# Designing a minibinder against NusB

A methionine on a helix of NusB, flanked by isoleucines and close to an acidic loop, marks the site for this minibinder. The target is the transcription antitermination protein NusB from an Acholeplasmataceae bacterium. All structures and binding outcomes here are computed, and none is measured.

Target sequence: MKRTNSRIMAMIVLYNYEITNEINIKSIEEMIDDNDFAYDKDFTSALIKGILENTEEIDYIISTNLENYTIDRLSYIDRNLIRIGVFEMMKTDTPKNIIINEIIEISKIFTEISGYQTSKFNNALLDKIAQRIYDGK

Starting binder: MTERERLLQAIKRESADLISAELLLELKIRRAAASGLSGVAAMLERVEEARQRVARAAREFEDFVKRVR

The binder lays its first helix across the site, with its second helix alongside. Each trial is compared with the working design, the best so far.

## 1. What do replacements at 12, 24 and 26 do?

The first helix changes lysine 12 to serine, leucine 24 to alanine and glutamate 26 to arginine. The originals touch, respectively, the target's Ile19; Ile12, Met31 and Ile32; and Phe110 and Ile113.

The predicted loss is large, and the set is dropped. The binder can no longer be placed reliably. Losing leucine's hydrophobic bulk may matter, but no replacement is isolated.

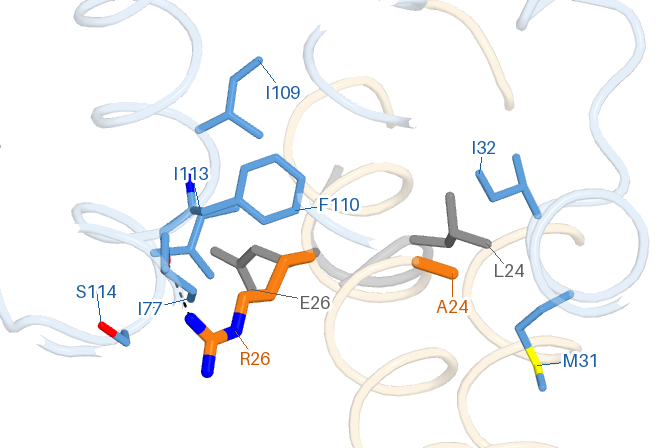
Glutamate 26 to arginine and leucine 24 to alanine near the target's Met31, Ile32 and Phe110, with old side chains gray, new ones orange and target residues blue. The close-ups each come from a single predicted structure, whose polar contacts are dashed; only those that persist from model to model count as bonds in the text.

## 2. How do replacements around the target's Met31 fare?

The binder changes aspartate 17 to leucine, serine 20 to alanine and, on its second helix, methionine 43 to glutamine. All the originals rest against Met31, and the serine also hydrogen-bonds to the target's Asn16.

Computed binding goes up, and all three enter the working design. Leu17 meets the target's Ser27 and Met31, Ala20 meets Ile28, and Gln43 only grazes Met31. Less polar side chains at 17 and 20 plausibly suit this greasy patch, though credit belongs to the set.

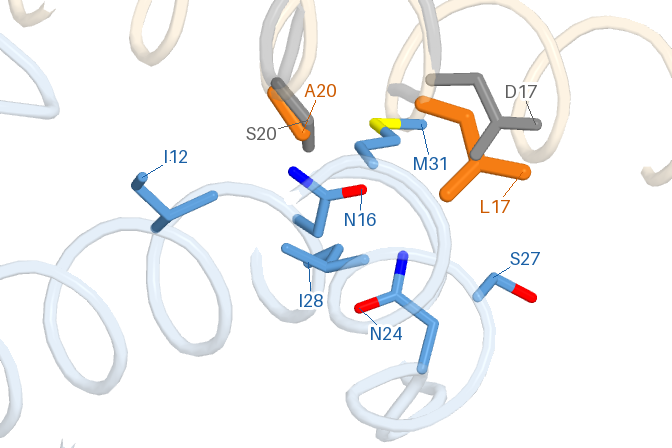
Aspartate 17 to leucine and serine 20 to alanine near the target's Ser27, Ile28 and Met31.

## 3. What does a ring do at 23?

The replacement is leucine 23 to phenylalanine, where leucine nestles among the target's Ile12, Tyr15, Ile77 and Phe110.

Predicted binding holds level, so leucine stays. The ring keeps the same partners, suggesting that either hydrophobic shape fits.

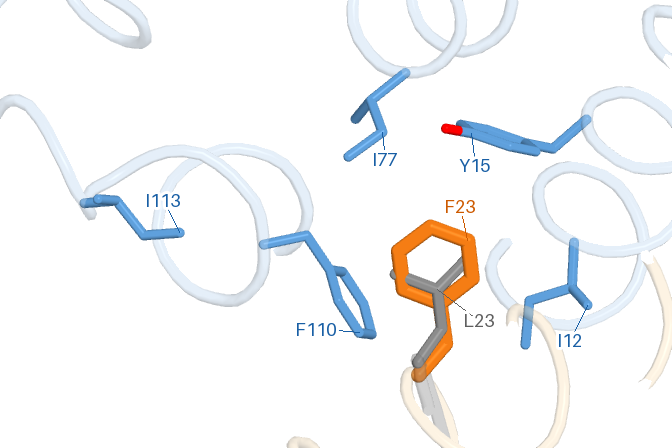
Leucine 23 to phenylalanine among the target's Ile12, Tyr15, Ile77 and Phe110.

## 4. Does branching matter at 24?

Changing leucine 24 to isoleucine reshapes a side chain lying against the target's Ile12, Met31 and Ile32.

The score hardly moves, and leucine remains. Isoleucine loses Ile12 but keeps Met31 and Ile32, apparently enough hydrophobic contact.

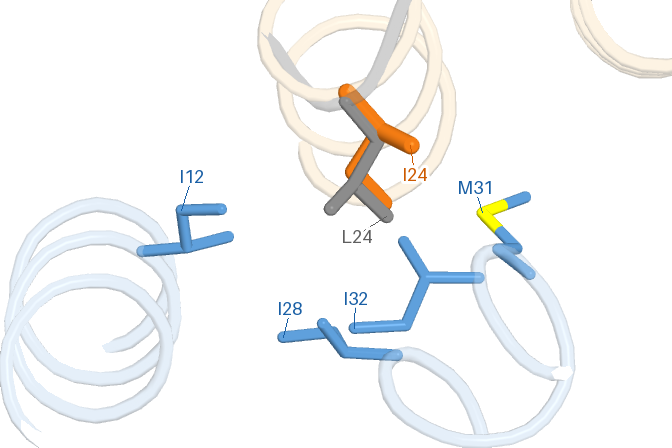
Leucine 24 to isoleucine beside the target's Ile12, Met31 and Ile32.

## 5. What about a shorter acid at 26?

This trial changes glutamate 26 to aspartate. The glutamate leans on the target's Phe110.

Computed binding is about the same, so glutamate stays. Aspartate finds no lasting partner, while the binder's Arg30 gains a salt bridge to the target's Glu112, possibly compensating.

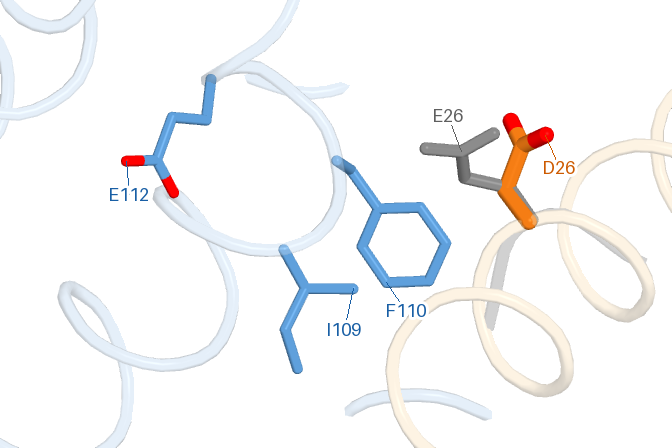
Glutamate 26 to aspartate near the target's Phe110 and Glu112.

## 6. How much does size matter at 19?

Changing isoleucine 19 to alanine trims a side chain that touches the target's Tyr15.

There is no clear predicted change, and isoleucine is retained. Alanine still reaches Tyr15, so the extra bulk seems dispensable.

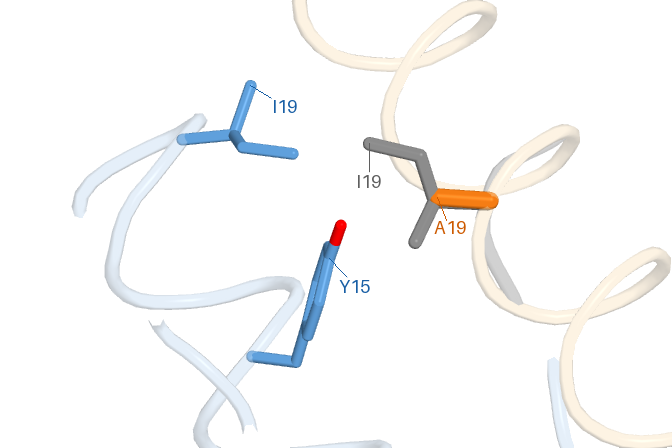
Isoleucine 19 to alanine near the target's Tyr15 and Ile19.

## 7. How does a long polar side chain fare at 20?

The replacement is alanine 20 to glutamine, where alanine sits against the target's Ile28.

This is a poorer predicted binder, so alanine stays. Glutamine hydrogen-bonds to the target's Asn16 and Ser27 and touches Ile12, Ile28 and Met31, but the binder's Leu17 loses its contacts. Crowding probably costs more than the new bonds repay.

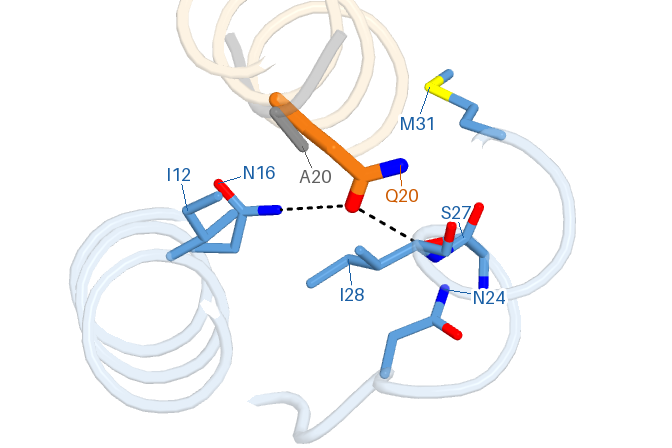
Alanine 20 to glutamine among the target's Asn16, Ser27, Ile28 and Met31.

## 8. What follows from replacing 21, 24 and 43?

The binder changes alanine 21 to proline, leucine 24 to isoleucine and glutamine 43 to aspartate. All the originals touch the target's Met31, glutamine only lightly, and leucine also meets Ile12 and Ile32.

The combination is inferior by the score and is discarded. Pro21 meets the target's Met31 and Ile32 but may strain the helix, while Asp43 lands near the target's like-charged Asp34. Either could be responsible, since isoleucine alone is neutral.

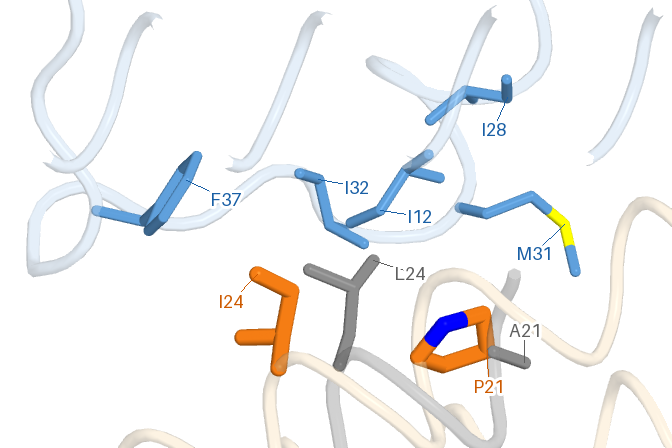
Leucine 24 to isoleucine and alanine 21 to proline near the target's Met31, Ile32 and Phe37.

## 9. What does valine do at 19?

Changing isoleucine 19 to valine takes a carbon from the side chain facing the target's Tyr15.

The prediction is essentially unchanged, and isoleucine stays. Valine keeps that contact, as alanine does, again suggesting a tolerant position.

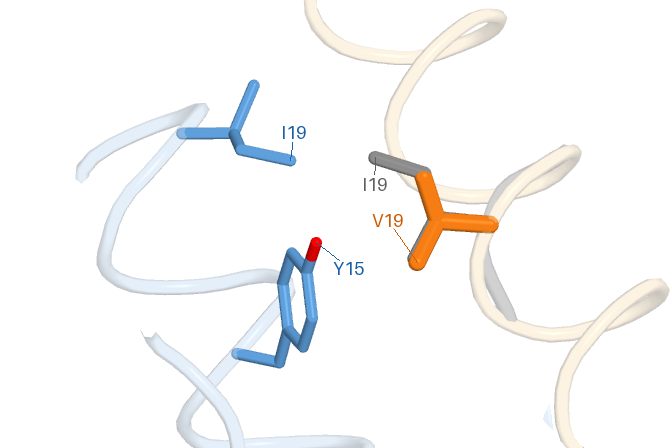
Isoleucine 19 to valine near the target's Tyr15 and Ile19.

## 10. Does charge matter at 12?

The replacement is lysine 12 to glutamine. In the working design, lysine only brushes the target's Ile19 and Thr20.

Computed binding stays level, and lysine is kept. Glutamine is equally peripheral, so the charge seems unimportant, although the binder's Gln9 loses hydrogen bonds to the target's Thr20 and Glu22.

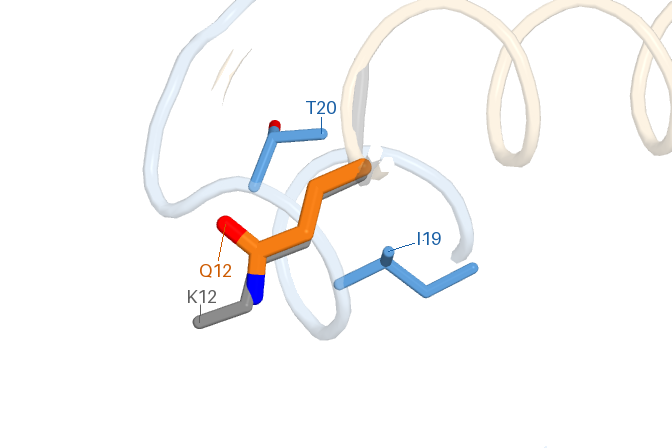
Lysine 12 to glutamine beside the target's Ile19 and Thr20.

## 11. How does an aromatic fare at 17?

This trial changes leucine 17 to tyrosine, where leucine covers the target's Ser27 and Met31.

The two score alike, so leucine remains. Tyrosine covers the same residues, and its larger surface apparently adds little.

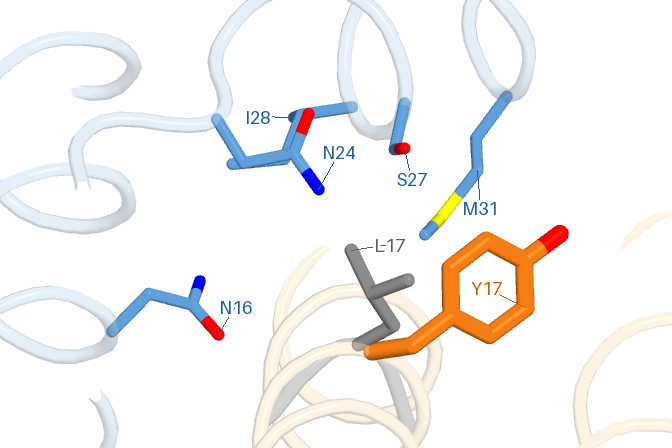
Leucine 17 to tyrosine near the target's Ser27 and Met31.

## 12. What do replacements at 17, 28 and 46 do?

The binder changes leucine 17 to tryptophan, lysine 28 to glutamate and arginine 46 to lysine. Leucine touches the target's Ser27 and Met31, lysine forms a salt bridge with Asp36, and arginine rests on Met31 and hydrogen-bonds to its backbone.

The set is predicted to impair binding and is dropped. Trp17 keeps leucine's partners, but Glu28 loses the salt bridge and Lys46 the hydrogen bond. Those losses are plausible causes, though neither is isolated.

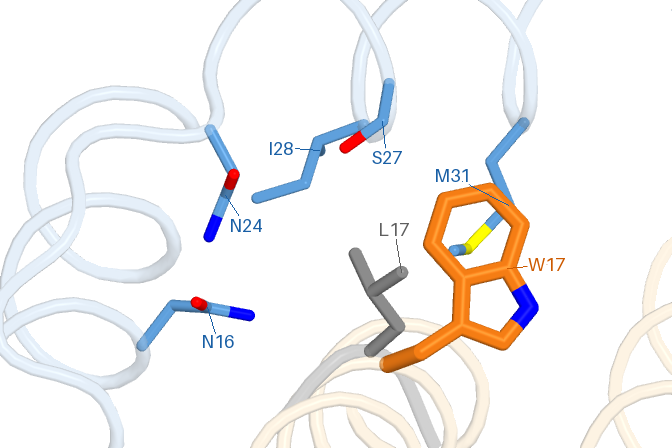
Leucine 17 to tryptophan near the target's Ser27 and Met31.

## 13. What does a methyl group do at 39?

Changing glycine 39 to alanine alters a second-helix position with no consistent target contact.

The result is a predicted gain, and alanine joins the working design. It merely skims the target's Asp36, so contacts explain little. Alanine may instead steady the helix, which glycine tends to loosen.

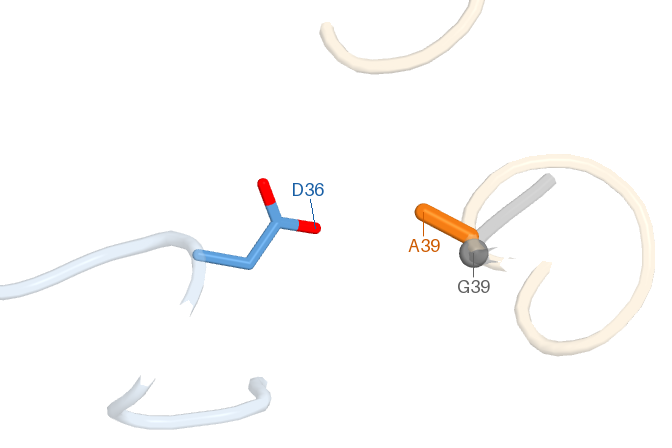
Glycine 39 to alanine near the target's Asp36.

## 14. What happens when the charge at 46 reverses?

The replacement is arginine 46 to glutamate. Arginine lies against the target's Met31 and donates a hydrogen bond to its backbone.

Computed binding goes down, so arginine stays. Glutamate scarcely reaches Met31 and cannot donate that bond. Its charge probably also suits this acidic region poorly.

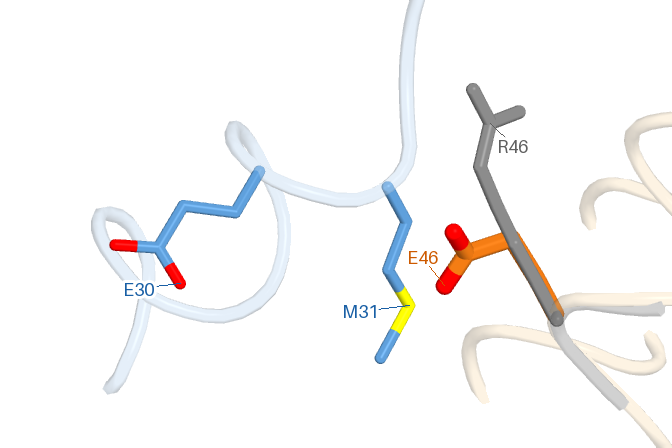
Arginine 46 to glutamate near the target's Glu30 and Met31.

## 15. How does threonine compare with serine at 35?

Changing serine 35 to threonine enlarges a residue at the end of the first helix that lightly touches the target's Asp36.

The replacement is predicted to improve binding and is carried forward. Threonine settles against Asp36, its added methyl group probably closing a gap.

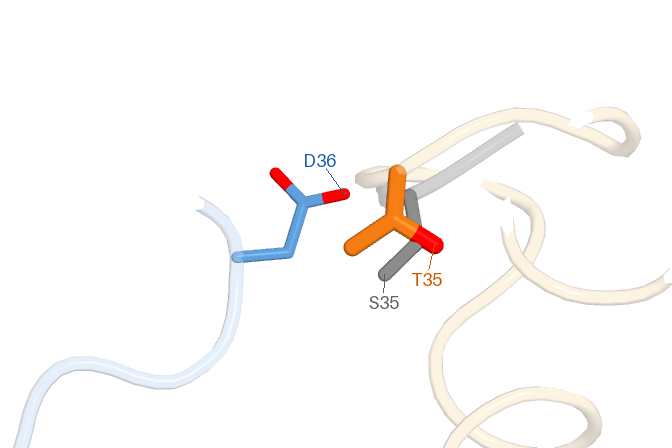
Serine 35 to threonine beside the target's Asp36.

## 16. What does a hydroxyl do at 23?

This trial changes leucine 23 to serine, where leucine now contacts the target's Ile12, Tyr15 and Phe110.

The variant is far inferior by the score, and leucine stays. Serine hydrogen-bonds to Tyr15 but gives up the packing, and the binder's Ala20 loses the target's Ile28. Since phenylalanine is tolerated, this pocket likely needs hydrophobic bulk.

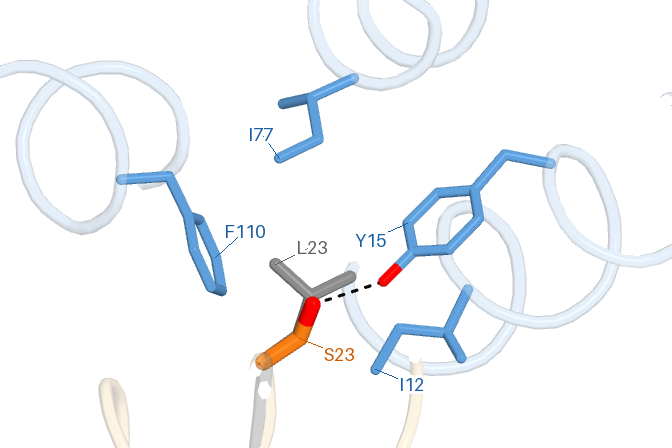
Leucine 23 to serine among the target's Ile12, Tyr15 and Phe110.

## 17. What follows from replacing 30, 34 and 58?

The binder changes arginine 30 to lysine, alanine 34 to glutamate and alanine 58 to isoleucine. Arginine rests on the target's Ile109 and hydrogen-bonds to the backbone of Lys108 and Ile109. Neither alanine has a regular target partner.

Predicted binding is much the same, and the set is not adopted. Lys30 keeps the Ile109 interactions, which may suffice, while Glu34 and Ile58 remain outside the interface.

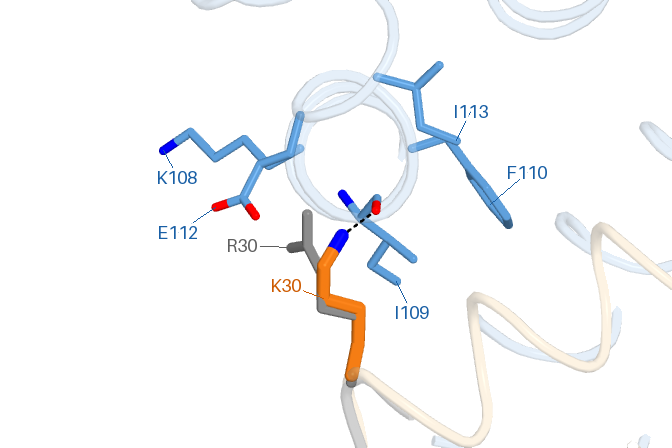
Arginine 30 to lysine near the target's Lys108 and Ile109.

## What this target wants

The best design comes from trial 15 and carries Leu17, Ala20, Thr35, Ala39 and Gln43. It is a far better predicted binder than the start, with a confidently modelled interface.

Final binder: MTERERLLQAIKRESALLIAAELLLELKIRRAAATGLSAVAAQLERVEEARQRVARAAREFEDFVKRVR

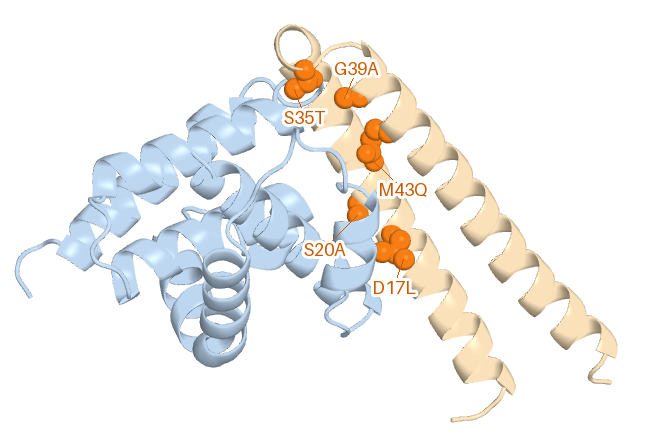
The final complex, with the target pale blue, the binder pale orange and side chains that differ from the start as orange spheres.

The predictions favor a hydrophobic face on the binder's first helix. Position 23 needs leucine or phenylalanine against the target's Ile12, Tyr15 and Phe110. Position 24 takes leucine or isoleucine by Met31 and Ile32, and position 17 takes leucine or tyrosine over Ser27 and Met31. The binder's Leu27, never varied, packs among the target's Ile8, Phe37, Ile109 and Phe110.

Around that core, they favor a small alanine at binder position 20, threonine at 35, alanine at 39 and arginine at 46 to reach the target's Met31 backbone. Positions 12, 19 and 26 tolerate the single replacements tried.

They disfavor serine at 23, glutamine at 20 and glutamate at 46. Proline at 21 and acids at 28 or 43 are also suspect, though each appears only in combination. In these models, a new hydrogen bond does not make up for lost hydrophobic packing.